Ferrous iron transport protein A from Eubacteriales belongs to a family of small proteins associated with bacterial iron uptake. The site in this study lay where a helical surface met a β-strand, and the binder was a nanobody of 126 residues, numbered sequentially along its chain. All structures and outcomes described here were predicted by computation, and none was measured.

Target sequence: MQALTEIKPGESCTVKWMVTGARIAEWMEKHSITEGSRIRVIQNCMGDLIIGTEKEKVAVGREIAFRIKV

Starting nanobody: QVQLVESGGGLVQAGGSLRLSCAASGNRSYESRVGWYRQTPGSQRELVATINNRGTKYAGNTNYVDSVKGRFTISGDNAKNTVYLQMSSLKPEDTAVYYCNLREGELDYRIYLLYWGQGTQVTVSS

This is the structural model for those sequences.
Amino acid sequence: MQALTEIKPGESCTVKWMVTGARIAEWMEKHSITEGSRIRVIQNCMGDLIIGTEKEKVAVGREIAFRIKV
Amino acid sequence: QVQLVESGGGLVQAGGSLRLSCAASGNRSYESRVGWYRQTPGSQRELVATINNRGTKYAGNTNYVDSVKGRFTISGDNAKNTVYLQMSSLKPEDTAVYYCNLREGELDYRIYLLYWGQGTQVTVSS
């Protein structure tokens, strides 16, 4: 189990659990980012991560991404 | 789902002016930030200007890269869901494809949806 910040661009992973506040968790769930979701890391350099869901591109700050375990 | 359409680009002489428009369509229920970026062949997109929008009212903080301060002005019209970049005193080095970028979501927490337009060419001749 590793943090989303450790996943290389081009790779896909499954969200296993998240340690975020309720407001952020609700926002993520509305955009198809919950436990069991498949996500693809599009960009992971020095800033926000860019990930892809089935429908959208979502930017995720590194502090939040660190709290998403995959 | 949001779609962004840029317009207003073209050919202009140095010292001239252009106004770019970025029209957004789709649901917009969150805090948003619109940015103009530009790109020349072989380079990464660089930030030009940003404006923040909170809800239905225009309340923006604006920010500009140093090279355009005093020459470019970003503004918005919430009734039309459109953001403008007024470009004045144009220089040949301003020649680029200009892209509109929308960030919508929980911006202070750095989690948000990311949208790009297809770009509009600006060419400044000497």

The target's helices presented a hydrophobic patch of Ile24, Trp27, Met28 and Ile64, bordered by Arg23, Lys30 and His31. Beside it lay the strand from Lys57 to Val60, with Ile50 and the acidic loop residue Asp48 nearby.

The starting nanobody engaged this site through CDR3. Its Arg110, Tyr112 and Leu114 formed backbone hydrogen bonds with target Gly61, Ala59 and Lys57, respectively, while Ile111 and Leu113 faced the helices. Each candidate was made from the best design so far, the working design, and was compared with it.

The Y109W/Y112H candidate seemingly had far lower predicted affinity than the starting design. In CDR3, Tyr109 had rested against target Arg23 and Ile24, while Tyr112 had covered Ala59 and hydrogen-bonded to Asp48. The candidate could not be placed reliably on the target, so it was unclear whether the bulkier tryptophan or the smaller, more polar histidine was responsible. The starting design was kept.

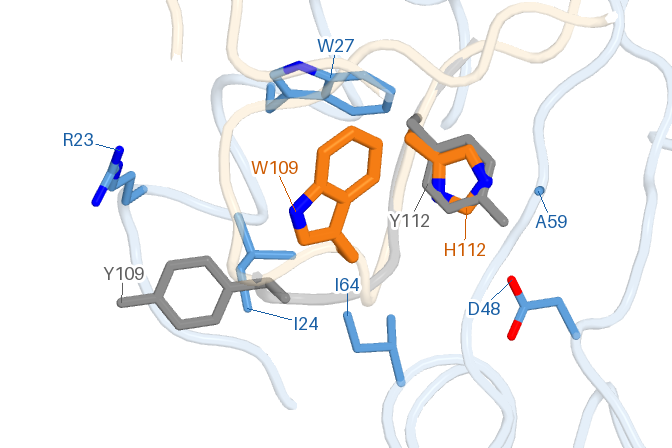
Y109W/Y112H near target Arg23, Ile24, Asp48 and Ala59, with old side chains in gray, new ones in orange and target residues in blue. Throughout, dashed lines are the polar contacts of just the one model drawn; the text counts only contacts that most of the models share.

In predicted binding, E106Y/Y115L was an improvement. Glu106 in CDR3 had formed a salt bridge with target Arg23 and touched Trp27. Tyrosine gave up the charge pair but lay across Arg23, Ile24 and Trp27, suggesting that a broad ring suited this largely nonpolar surface. Tyr115 had only grazed target Glu56, and leucine found no lasting partner. Elsewhere in the binder, Tyr30 gained a hydrogen bond to target Lys30, and Leu113 lost its contact with Trp27. Both substitutions entered the working design.

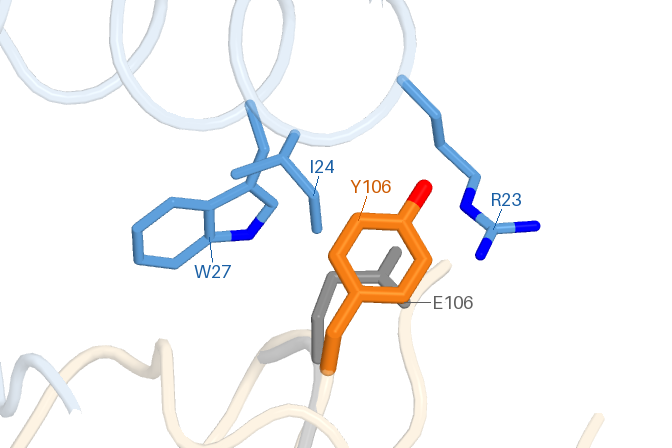
E106Y beside target Arg23, Ile24 and Trp27.

Y109I/L114V was likely a wash for modelled binding. Tyr109 had by then acquired a hydrogen bond to target Arg23, whereas isoleucine touched only Ile24. Valine at 114 kept the backbone bond to Lys57 and leaned on Ala59 in place of Ile50. Binder Tyr106 and Ile111 lost contact with Ile24, and the bond from Tyr30 to Lys30 disappeared. The contacts did not explain why these losses cost so little. Neither substitution was adopted.

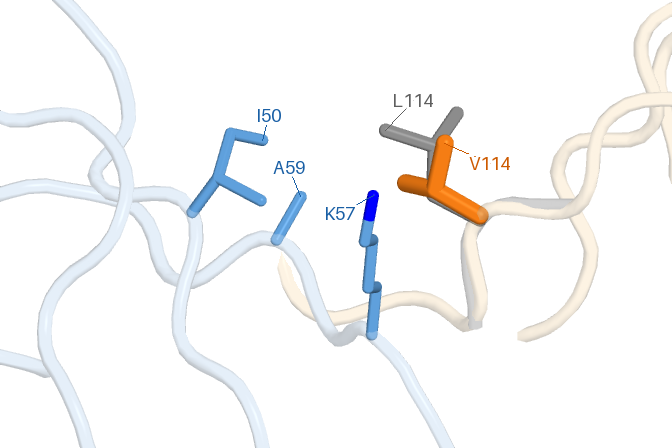
L114V with target Ile50, Lys57 and Ala59.

With G105E/L113T on the binder, predicted binding fell steeply, and the pair was discarded. Gly105 had sat at the edge of target Trp27, and Leu113 had rested on Glu56. No dependable complex emerged. Glutamate may have crowded or stiffened the loop where glycine had left it free, or the shorter, polar threonine may have covered the target less well.

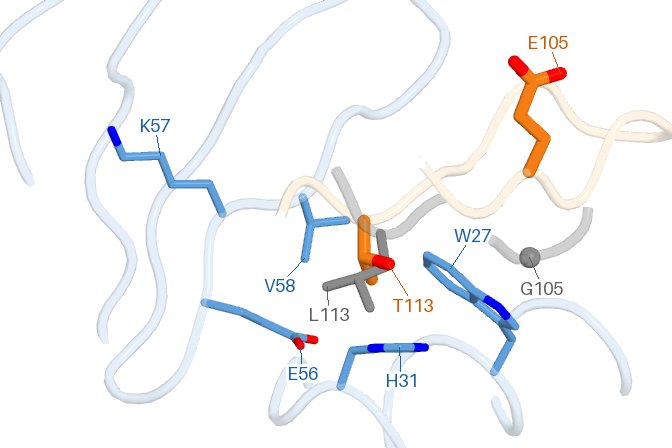
G105E/L113T near target Trp27, His31 and Glu56.

Against the target, Y106F/Y109D was predicted to perform better than the working design. Phenylalanine preserved the packing of Tyr106 on target Arg23, Ile24 and Trp27, so those contacts needed no hydroxyl. Aspartate at 109 retained contact with Ile24 but lost the tyrosine's packing and hydrogen bond with Arg23, and binder Tyr30 no longer bonded to Lys30. The contacts alone did not account for the gain. A negative charge near Arg23 could have helped, although no salt bridge appeared. This candidate became the working design.

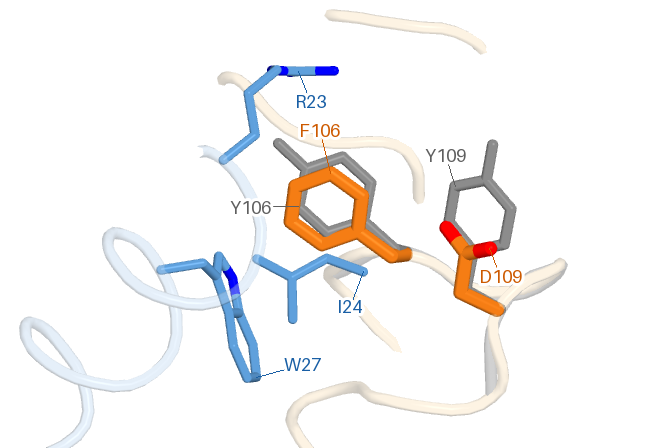
Y106F/Y109D against target Arg23, Ile24 and Trp27.

The computed affinity of E104S/F106D was far below that of the working design. Serine at 104, like the glutamate before it, scarcely reached target Trp27. Aspartate at 106 formed a salt bridge with Arg23 but surrendered the ring's packing, and binder Tyr30 and Ile111 lost their contacts with Trp27 and Ile24, respectively. The charge pair was probably a poor exchange for nonpolar coverage, and Phe106 stayed, as did Glu104.

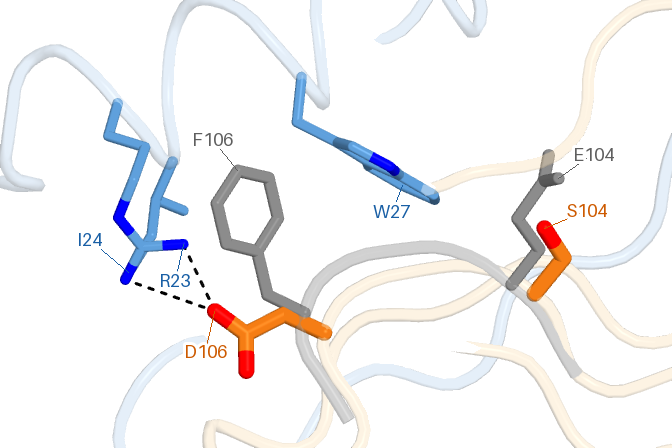
E104S/F106D beside target Arg23, Ile24 and Trp27.

Predicted binding was severely impaired in Y30E/D109N. Tyr30 in CDR1 had lain against target Trp27 and Asp109 against Ile24, and neither replacement held a steady contact. Binder Arg110 switched its salt bridge from Asp48 to Glu63, Ile111 left Ile24 and picked up Val58 and Val60, and the framework's Gln1 lost Lys55. Removing either the ring or the charge might have unsettled the loop. The candidate was set aside.

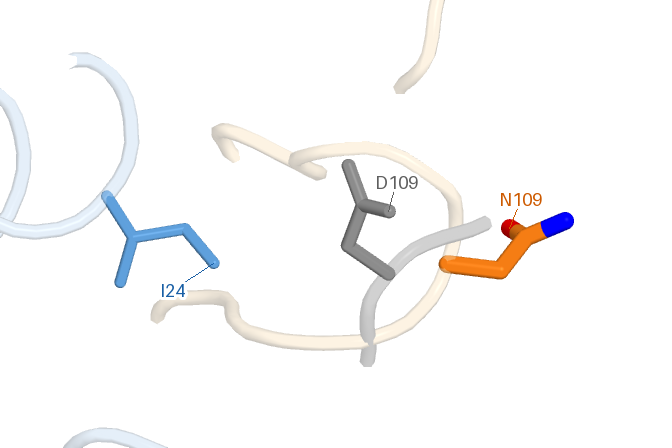
D109N next to target Ile24.

G105A/R110F was likely a major setback for modelled binding and was not retained. Arg110 had paired with target Asp48 while its backbone bonded to Gly61. Phenylalanine could offer no charge to this acidic neighborhood, and alanine added a methyl group to the loop near Trp27. With no trustworthy placement of the candidate, the two effects could not be separated.

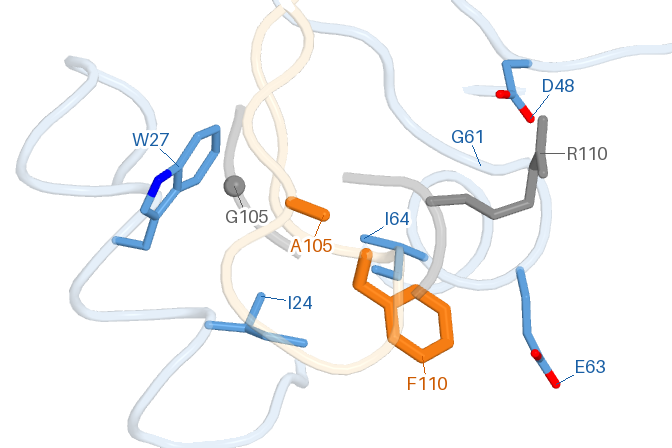
G105A/R110F laid onto the earlier design's pose, with target Trp27, Asp48, Gly61 and Glu63.

F106D/D109I sent predicted binding sharply down. Aspartate at 106 again traded the ring's packing for a salt bridge with target Arg23. Isoleucine at 109 reached Ile24 and Ile64, but binder Ile111 lost Ile24. Since F106D had now accompanied a large loss with two different partners, removal of the ring was the likeliest common cause. The working design stood.

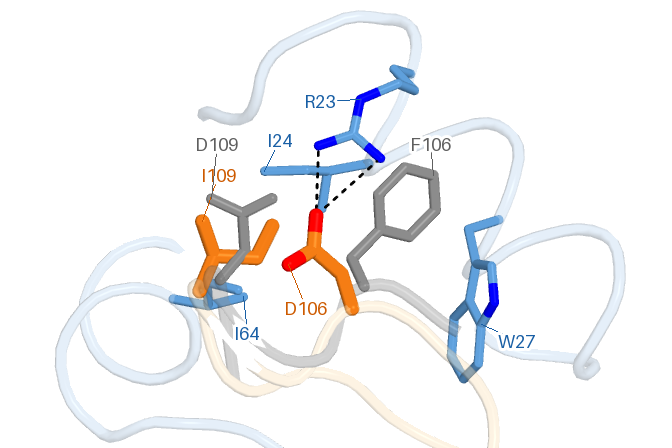
F106D/D109I among target Arg23, Ile24, Trp27 and Ile64.

The G105T/I111P candidate was expected to bind much more weakly than the working design and was dropped. Ile111 had nestled among target Ile24, Trp27, Met28 and Ile64, and without it and Gly105 the binding geometry was uncertain. Proline has less reach and constrains the backbone, which could have disturbed the hydrogen bonds on either side. Threonine at 105 may also have restricted the loop.

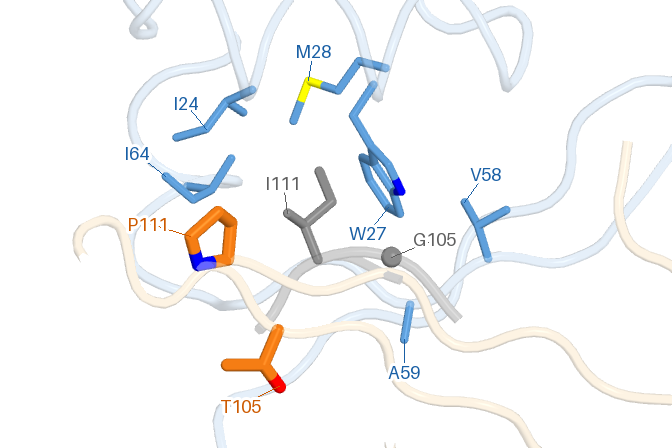
G105T/I111P by target Ile24, Trp27, Met28 and Ile64.

Y30R/R110N appeared to have lower predicted affinity than the working design. Arginine at 30 did not sustain the tyrosine's contact with target Trp27. Asparagine at 110 kept the backbone bond to Gly61 but, being short and neutral, lost both the packing and the salt bridge with Asp48. Main-chain pairing thus survived, and the loss plausibly came from one or both missing side-chain interactions. Neither substitution was kept.

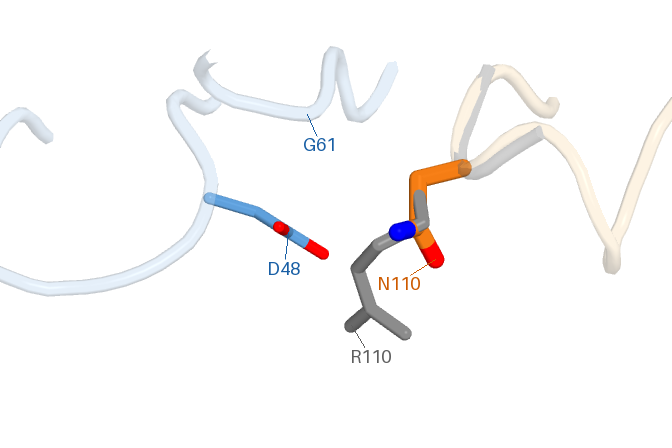
R110N with target Asp48 and Gly61.

In computed binding, Y30F/Y112I was heavily impaired. Phenylalanine at 30 still rested on target Trp27. Isoleucine at 112 kept the backbone bond to Ala59 but no longer covered that residue, and binder Ile111 lost Ile24. New contacts from Leu113 to Trp27 and from Leu114 to Lys57 and Ala59 did not compensate. Position 112 was the stronger suspect, since a flat ring can shield a small alanine in a way a branched chain may not. Both tyrosines remained.

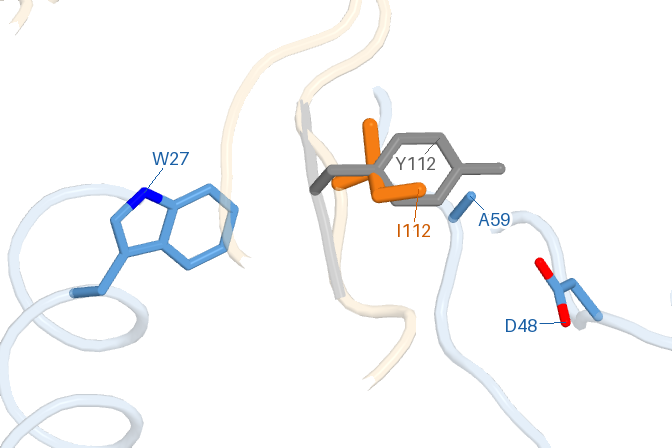
Y112I near target Trp27, Asp48 and Ala59.

Y30V/L114Q was likely a setback for predicted binding and went no further. Valine at 30 only brushed target Trp27. Glutamine at 114 preserved the backbone bond to Lys57 but lost the leucine's packing on Ile50, a poor partner for a polar amide. Binder Gln1 also left Lys55. Reduced nonpolar contact at either substituted position could have explained the decline.

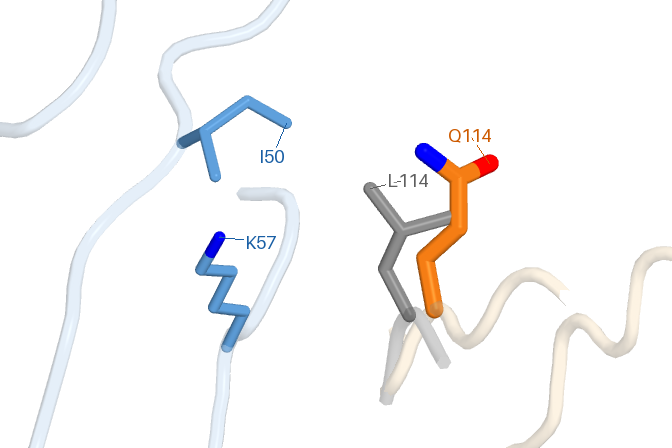
L114Q beside target Ile50 and Lys57.

With Y30T/Y112D, modelled binding dropped far below that of the working design. Threonine at 30 made no stable contact, and aspartate at 112 kept only the backbone bond to target Ala59. The nanobody shifted on the target, and its Gln1 lost Lys55. Besides uncovering Ala59, aspartate brought a negative charge toward Asp48, which may have added repulsion. The pair was rejected.

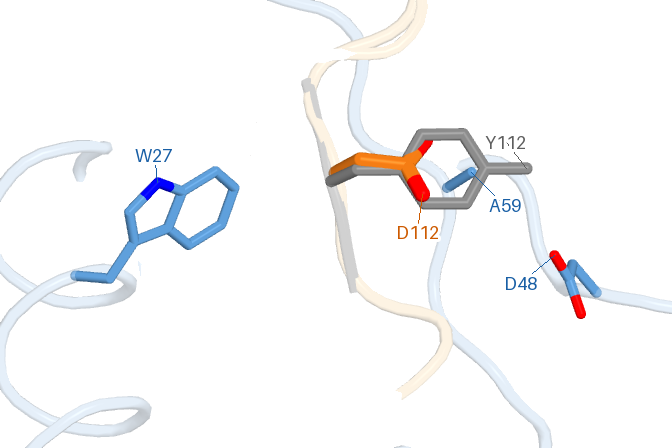
Y112D near target Trp27, Asp48 and Ala59.

Against the target, R110I/I111R was predicted to perform far worse than the working design, which was retained. The exchange removed the charged partner of target Asp48 and put a charge where Ile111 had met the hydrophobic patch. No reliable binding geometry was found, consistent with a chemical mismatch at either position or both.

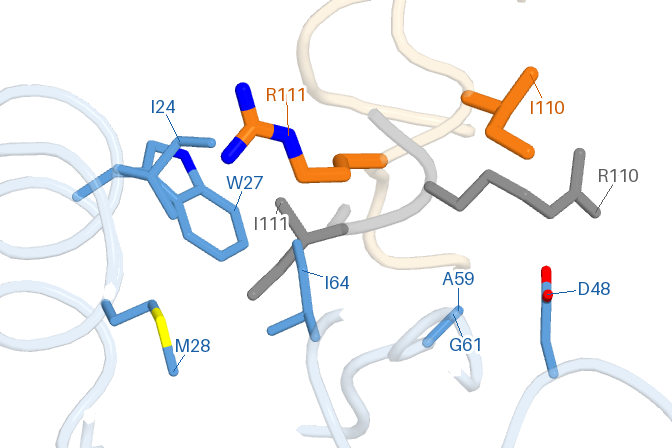
R110I/I111R laid onto the earlier design's pose, with target Ile24, Trp27, Met28, Asp48 and Ile64.

The predicted affinity of E104F/L114F was also much lower. Phenylalanine at 104 lost the glutamate's marginal contact with target Trp27. At 114, the ring kept the backbone bond and the packing on Ile50 and added packing on Lys57. Binder Leu113 gained Trp27, while Gln1 lost Lys55. These contacts offered no clear reason for so large a decline, and neither substitution was carried forward.

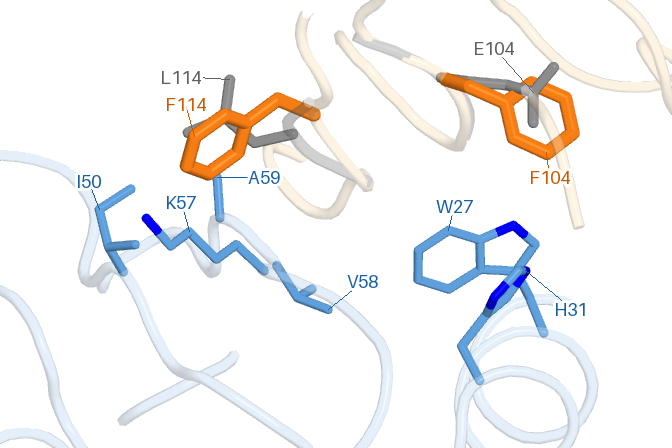
E104F/L114F with target Trp27, Ile50 and Lys57.

Modelled binding was greatly impaired in E104I/I111Y, which was likewise discarded. Glu104 had hardly touched target Trp27, whereas Ile111 had occupied the middle of the hydrophobic patch. The candidate could not be positioned with confidence. Tyrosine may have been too large and polar for that space, although Glu104 could have had a role in the loop that its contacts did not reveal.

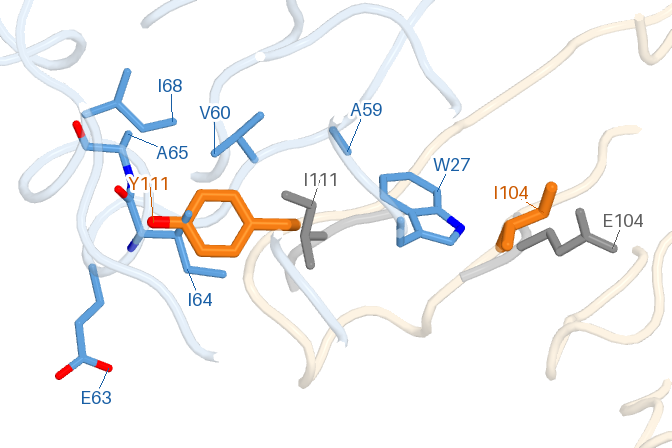
E104I/I111Y laid onto the earlier design's pose, near target Trp27, Val60 and Ile64.

D109F/Y112I was likely a large setback for predicted binding. It replaced the small acid beside target Ile24 with a ring and again removed the tyrosine covering Ala59, and no credible complex resulted. The earlier loss with Y112I pointed toward position 112, but phenylalanine at 109 may have contributed. The working design was unchanged.

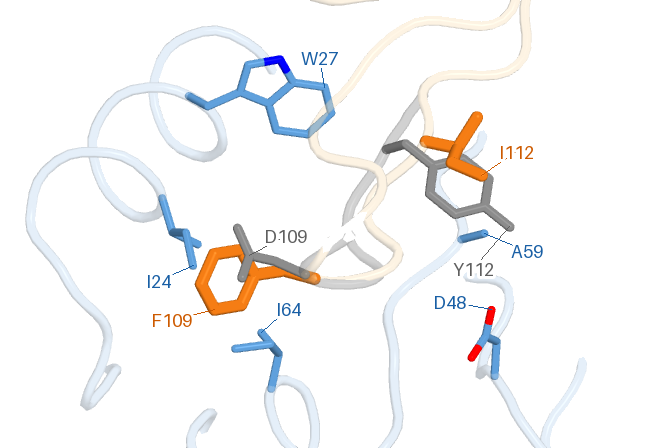
D109F/Y112I near target Ile24, Asp48 and Ala59.

The best design overall therefore carried E106F/Y109D/Y115L. It was predicted to bind far better than the starting nanobody, with a confidently modelled interface.

Final nanobody: QVQLVESGGGLVQAGGSLRLSCAASGNRSYESRVGWYRQTPGSQRELVATINNRGTKYAGNTNYVDSVKGRFTISGDNAKNTVYLQMSSLKPEDTAVYYCNLREGFLDDRIYLLLWGQGTQVTVSS

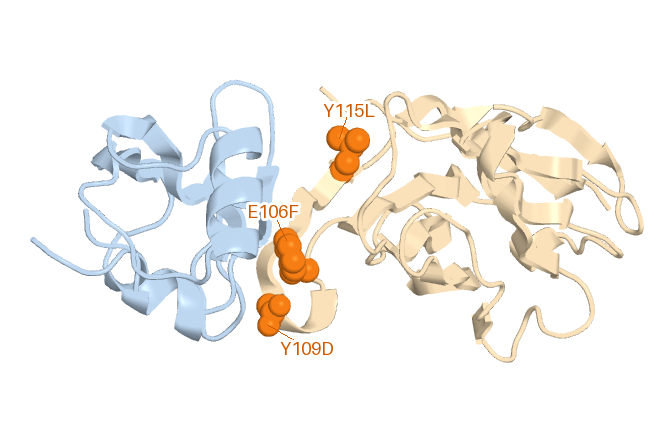
The final complex, with the target in pale blue, the binder in pale orange and the side chains that differ from the start as orange spheres.

For this target, the predictions favored a CDR3 that paired its backbone with Lys57, Ala59 and Gly61 while covering the neighboring helical patch. On the binder, they favored an aromatic ring at 106 across target Arg23, Ile24 and Trp27, isoleucine at 111 in the hydrophobic center, arginine at 110 opposite Asp48, and tyrosine at 112 over Ala59. Leucines at 113 and 114 and Tyr30 against Trp27 completed the surface, with valine at 114 tolerated in one pairing. Aspartate at 109 belonged to the best combination, although its role remained uncertain.

The predictions disfavored trading the ring at 106 for a salt bridge, removing the charge at 110 or the ring at 112, and placing proline, arginine or tyrosine at 111. Every candidate that replaced Glu104 or Gly105 also fared poorly, although those residues hardly touched the target. Because all substitutions came in pairs, these preferences were inferences, best supported where the same pattern recurred with different partners.